The target is the mycobacterial cell wall synthesis protein Wag31.

Target sequence: MARMTGGLTAEDVRSTEFSKPPLGKRGYDKKSVDDFLALVARRLDGRGHLGAEDVRNIAFPKPPLFQRGYNEDDVDALLDAVVATLER

Starting minibinder: MSEEEKKELIEEEAEEILDILLNDLKLSKEEVKEIIKKVLKEGDARLGENGYLAIDPDNPNAVVFLIGPGIVNIIEREVLEKALKIVEEL

Computed backbone of the complex, before any changes:
Amino acid sequence: MARMTGGLTAEDVRSTEFSKPPLGKRGYDKKSVDDFLALVARRLDGRGHLGAEDVRNIAFPKPPLFQRGYNEDDVDALLDAVVATLER
Amino acid sequence: MSEEEKKELIEEEAEEILDILLNDLKLSKEEVKEIIKKVLKEGDARLGENGYLAIDPDNPNAVVFLIGPGIVNIIEREVLEKALKIVEEL
Repeated sequence: MARMTGGLTAEDVRSTEFSKPPLGKRGYDKKSVDDFLALVARRLDGRGHLGAEDVRNIAFPKPPLFQRGYNEDDVDALLDAVVATLER
Repeated sequence: MSEEEKKELIEEEAEEILDILLNDLKLSKEEVKEIIKKVLKEGDARLGENGYLAIDPDNPNAVVFLIGPGIVNIIEREVLEKALKIVEEL
């Protein structure tokens, strides 16, 4: 809630932990989310050319069979905050 | 997978990426060369307003390829390198 701190930092993104999916849900594929969030962190550090529309438009596959991914709601909430940050 | 099968898969994926860049996105051969070189050297490049191509800085063998809304495409760096070789020979 400070003046420049209405948005996320790269460290906020890198340190975010996601819950397991609820029962009956497989979640988002971890590798795909991790690869994309690395690009988000780079952009929040002022590098690269990832834009808010890329974040808004992204979708992630389900994890491989017998693997659990990241909780979809947790990932979606972080991405919503990233979009808000990049649009400032 | 045998080494020969890996080479065929890489070439097939590289040709598919080139088909998207040249035919779906309507980029010229020279634009495709420049974009791939920029990604390999600098880490990312835009593909017009709605497309994006980037190496994961934490996993440099993974390349993120976005073209508008949809499921993210992760390709191997080797596929991108092969695509460059193919387009340079055209």

None of these binders was made or assayed, so the structures and binding effects are all computed predictions.

## Mutant 1: E15K/Y52R/N59D

E15K/Y52R/N59D was predicted to be very harmful relative to the starting design. Binder Y52, on strand 2, had rested against target H49 and L50, while loop residue N59 only grazed target D35 and E15, in helix 1, had no steady contact. The mutant could not be placed reliably on the target. Replacing a packed aromatic ring with a flexible, charged side chain was a plausible cause, but Y52R was never tried alone.

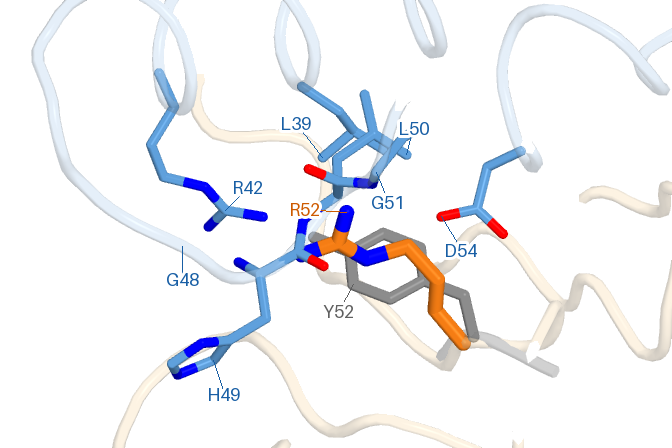
Y52R overlaid on the earlier pose near target H49, L50 and R42, with the old side chain gray, the new one orange and target residues blue. Only one of the repeated predictions is pictured each time, with dashes for its possible hydrogen bonds; some don't hold up in repeat predictions, and the text doesn't count them.

## Mutant 2: D56K/N59D/P69K

D56K/N59D/P69K was far inferior by the score to the current lead, still the starting design. In the binder's loops, D56 and N59 had sat near target D35, and P69 against target N57. Lysine at 56 looked like a natural partner for D35, yet no dependable binding mode emerged. The new acid at 59 or the loss of the rigid proline may have outweighed any attraction.

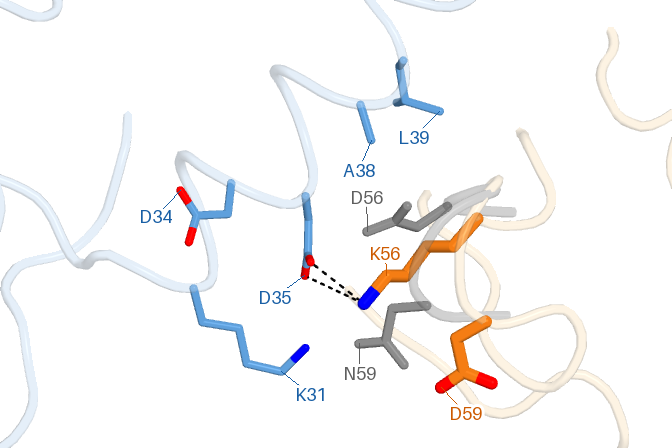
D56K and N59D beside target K31, D34, D35 and A38.

## Mutant 3: V63A

V63A alone was predicted to diminish binding sharply. Neither valine nor alanine at this strand 3 position made steady contact with the target, although binder L66 lost its packing against target D54. The contacts hardly explained so large an effect. Valine favors β-strands and fills more space than alanine, so it may have supported the sheet that presents the binding residues.

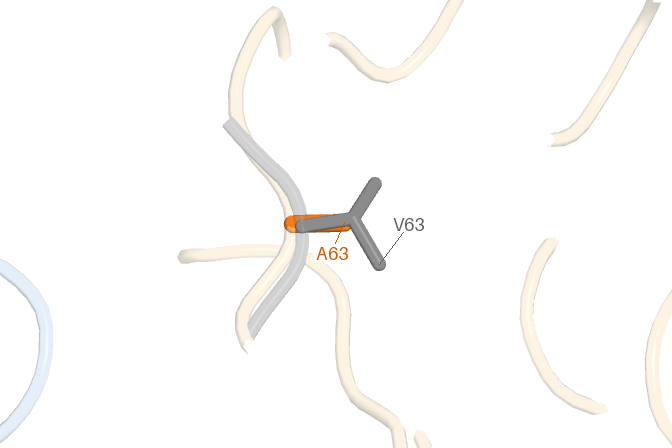
V63A, with no target residue close enough to be drawn.

## Mutant 4: D44Y/A62D/L66F

D44Y/A62D/L66F was computed to be strongly unfavorable. Binder D44, on strand 1, had formed a salt bridge with target R42, hydrogen-bonded to the H49 backbone and packed against G48 and H49. On strand 3, L66 had touched target D54 and I58, and A62 had brushed D35. The mutant's placement was too uncertain to read new contacts. Losing the salt bridge, adding an acid near D35 and enlarging residue 66 could each have contributed.

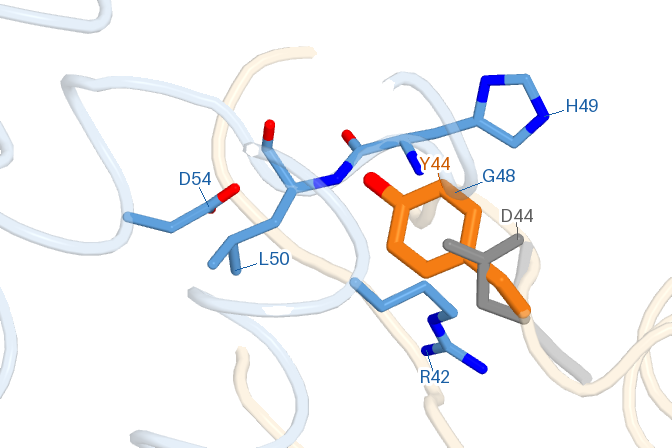
D44Y superimposed on the earlier pose, near target R42, G48 and H49.

## Mutant 5: D44N/I55E/V64T

With D44N/I55E/V64T, the design was expected to be a much weaker binder. In the current lead, I55 on strand 2 lay at the fringe of target L39 and R42, and V64 on strand 3 packed against target D35 and L39. No credible complex was obtained for the mutant. Asparagine and threonine roughly preserve the original shapes, which suggested a problem of charge or polarity, though the three effects could not be separated.

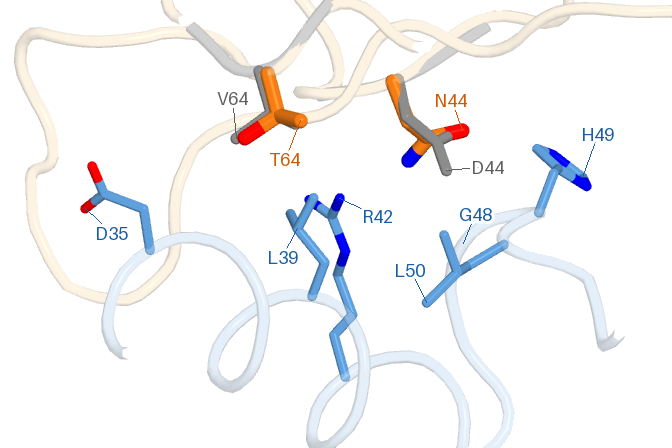
D44N and V64T laid over the earlier pose, with target D35, L39, R42 and H49.

## Mutant 6: D44R

The single mutation D44R was predicted to be severely harmful. It put a long, positive side chain where the binder's aspartate had paired with target R42, and the binder no longer had a well-defined position. Attraction had probably turned into repulsion, with the hydrogen bond to the target H49 backbone sacrificed as well. Here the result could be assigned to position 44 itself.

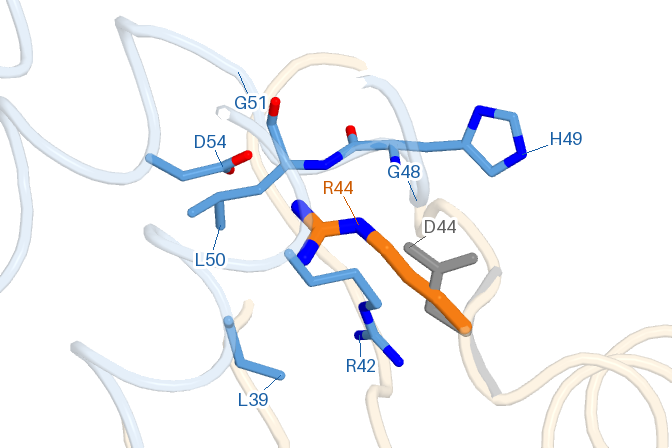
D44R overlaid on the earlier pose, among target R42, G48, H49 and L50.

## Mutant 7: D44L/D56G/D58L

D44L/D56G/D58L came out far inferior by the score. It removed three binder acids: D44 opposite target R42, D56 next to target D35, and D58 against target A38. There was no trustworthy pose to inspect. Leucine cannot form a salt bridge, which fitted the other results at 44, and glycine may also have loosened the loop.

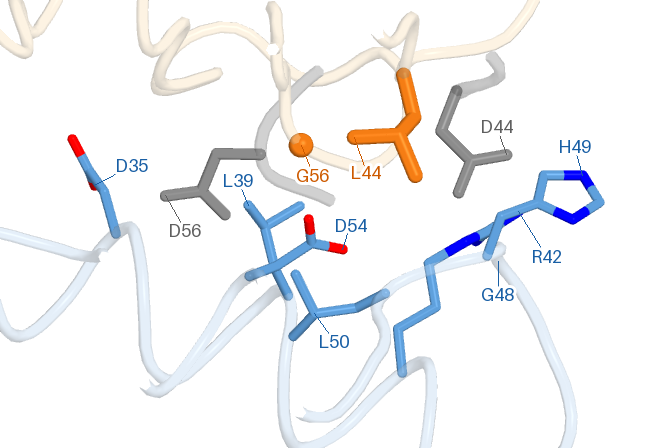
D44L and D56G with target D35, L39, R42 and H49.

## Mutant 8: D56A

On its own, D56A was predicted to diminish binding. Alanine still touched target D35 and removed the close pairing of two negative charges. Binder N59 gained a hydrogen bond to D35, while Y52 and P57 picked up packing with target D54 and L39, respectively. However, binder G70 lost its backbone hydrogen bond to target A59, I71 left target P61, and V64 left D35. Relieving the local repulsion apparently did not pay for the shifts elsewhere.

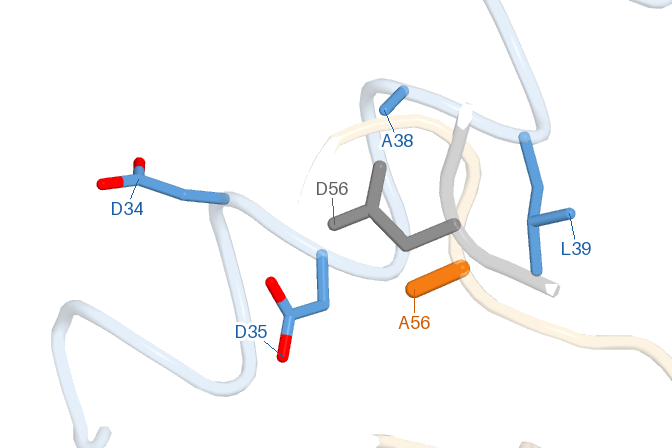
D56A next to target D34, D35, A38 and L39.

## Mutant 9: D44Y/I55W/P69Q

The combination D44Y/I55W/P69Q was computed to be highly unfavorable. The binder again gave up the acid facing target R42, this time with a bulky tryptophan near target L39 and without the proline that had met target N57. Its docking was unresolved. The missing salt bridge was a reasonable suspect, though crowding or a more flexible loop could also have mattered.

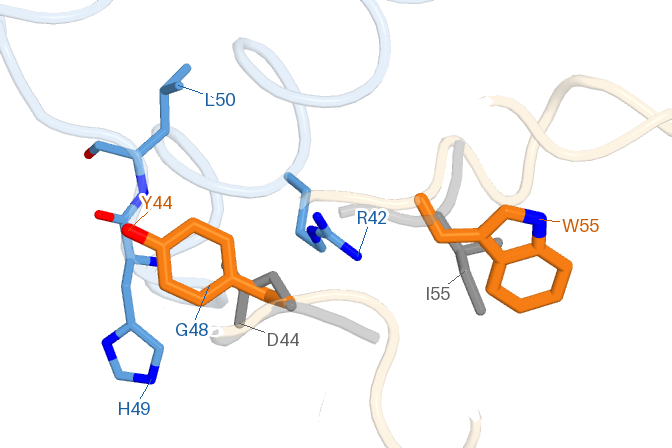
D44Y and I55W on the earlier pose, with target R42, G48, H49 and L50.

## Mutant 10: P57W/N59R/V72Y

P57W/N59R/V72Y was expected to give a far weaker binder. Binder P57 had leaned on target A38, and N59 had lain near D35. Loop residue V72 had packed against target I58 and F60 while making a backbone hydrogen bond with A59. All three replacements were much larger and might not have fitted, but without a reliable pose that remained a guess.

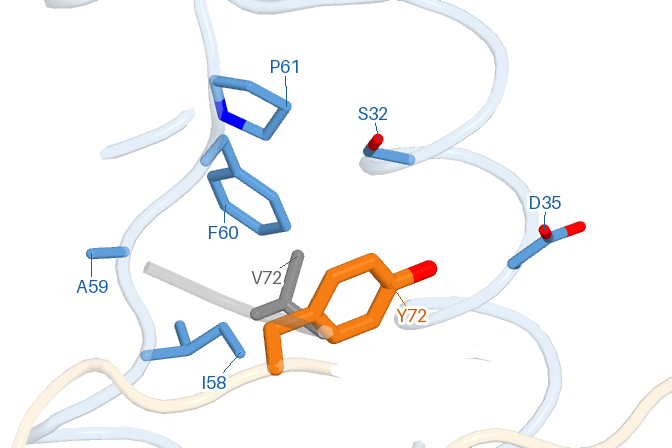
V72Y near target I58, A59, F60 and P61.

## Mutant 11: L25F/N59D/N73Y

L25F/N59D/N73Y was predicted to diminish binding greatly. Binder L25 in helix 1 and N73 in strand 4 had no steady target contacts, and the mutant settled into no clear binding mode, so contacts explained little. All three mutants carrying N59D fared badly, consistent with repulsion from target D35, but each carried other mutations too.

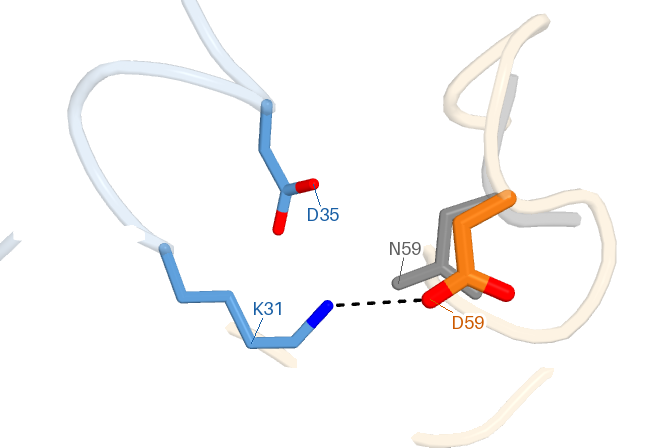
N59D with target K31 and D35.

## Mutant 12: V72I

V72I was predicted to boost binding. Isoleucine kept valine's packing against target I58 and F60 and the backbone hydrogen bond with A59, and it also reached target F36. Nearby, binder I74 gained contact with target D35 as V64 lost it. One extra carbon probably filled this hydrophobic patch more completely while preserving the β-branched shape. This mutant became the current lead.

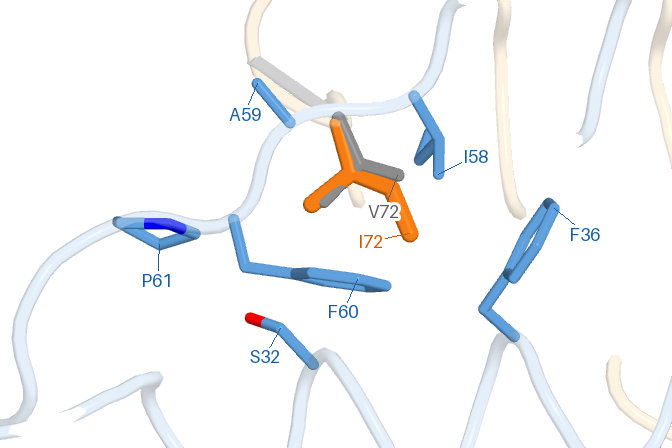
V72I among target F36, I58, A59 and F60.

## Mutant 13: N50K/I71E/E76I

Added on top of V72I, N50K/I71E/E76I was superior by the score. Binder I71 had been touching only target P61, whereas E71 lay against both A59 and P61. Loop position 50 went from no steady contact to a glancing one with target D54, where lysine could offer some charge attraction. Position 76, on strand 4, stayed out of steady contact. No single mutation could be credited, and all three were carried into the current lead.

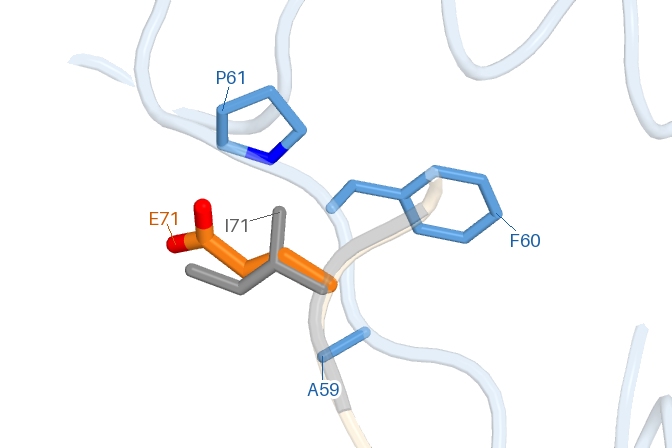
I71E alongside target A59, F60 and P61.

## Mutant 14: D56A/I75L/E89S

Against the updated lead, D56A/I75L/E89S was computed to be unfavorable. Binder A56 kept contact with target D35 without the like charge, and P57 again gained target L39. Positions 75 in strand 4 and 89 in helix 3 had no steady target contact before or after. The contacts did not explain the decline, but it agreed with the result for D56A alone.

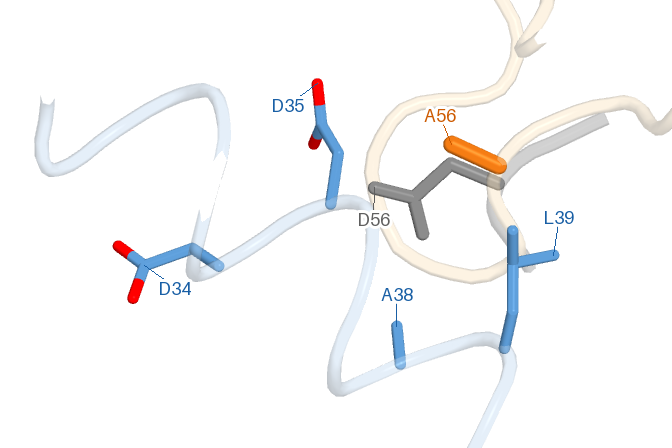
D56A in the vicinity of target D35, A38 and L39.

## Mutant 15: I10V/A62T/L66I

I10V/A62T/L66I was predicted to be harmful. Binder I66 retained target I58 and added F36, T62 skimmed target K31 as well as D35, and position 10 in helix 1 remained off the interface. Meanwhile, binder G70 lost its backbone hydrogen bond to target N57, and E71 came away from target A59 and P61. As in mutant 8, local gains seemed to come at the expense of this binder loop.

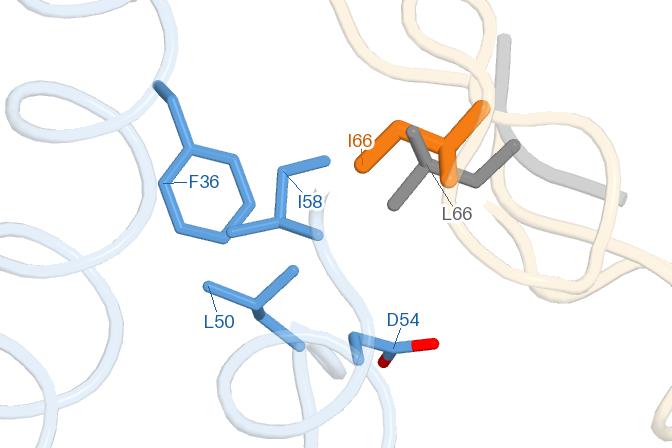
L66I with target F36, L50, D54 and I58.

## Mutant 16: A54M

A54M was expected to make a much weaker binder than the current lead. The small alanine on binder strand 2 had sat directly against target L39, and with methionine no convincing complex was found. Most likely there was no room for a longer side chain between the binder's sheet and the target's helix.

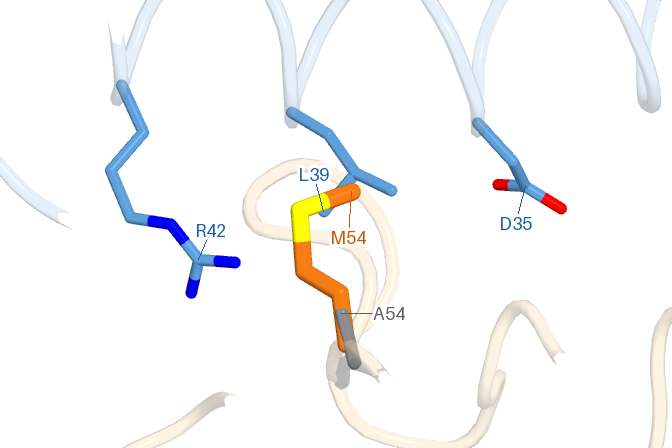
A54M superimposed on the earlier pose, near target D35, L39 and R42.

## The final design and what the predictions favor

The best design was mutant 13, which carried N50K/I71E/V72I/E76I and was far superior to the start by the score, with a confidently predicted interface.

Final sequence: MSEEEKKELIEEEAEEILDILLNDLKLSKEEVKEIIKKVLKEGDARLGEKGYLAIDPDNPNAVVFLIGPGEINIIIREVLEKALKIVEEL

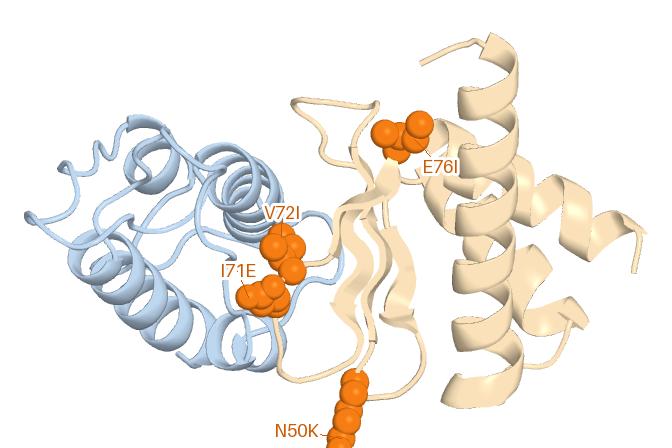
The final complex, with the target pale blue, the binder pale orange and side chains that differ from the start as orange spheres.

On the polar side of the site, the predictions favored aspartate at binder position 44, paired with target R42 and the H49 backbone. Every mutant that replaced it fared far worse, although only D44R was tried alone. In the final model, binder R46 also formed a salt bridge with target D54, and binder Y52 covered target H49 and L50 while hydrogen-bonding to R42.

For the hydrophobic surface, they favored closely fitted aliphatic side chains: binder A54 and V64 against target L39, L66 against I58, and isoleucine at 72 against F36, I58 and F60. The binder loop from P69 to I72 did best with its backbone hydrogen bonds to target N57 and A59 intact, and it accommodated glutamate at 71.

The predictions argued against a long side chain at binder position 54, trimming V63 to alanine, or exchanging D56 for alanine merely because it sat near target D35. Less certainly, they also disfavored an acid at 59 and a large aromatic at 72.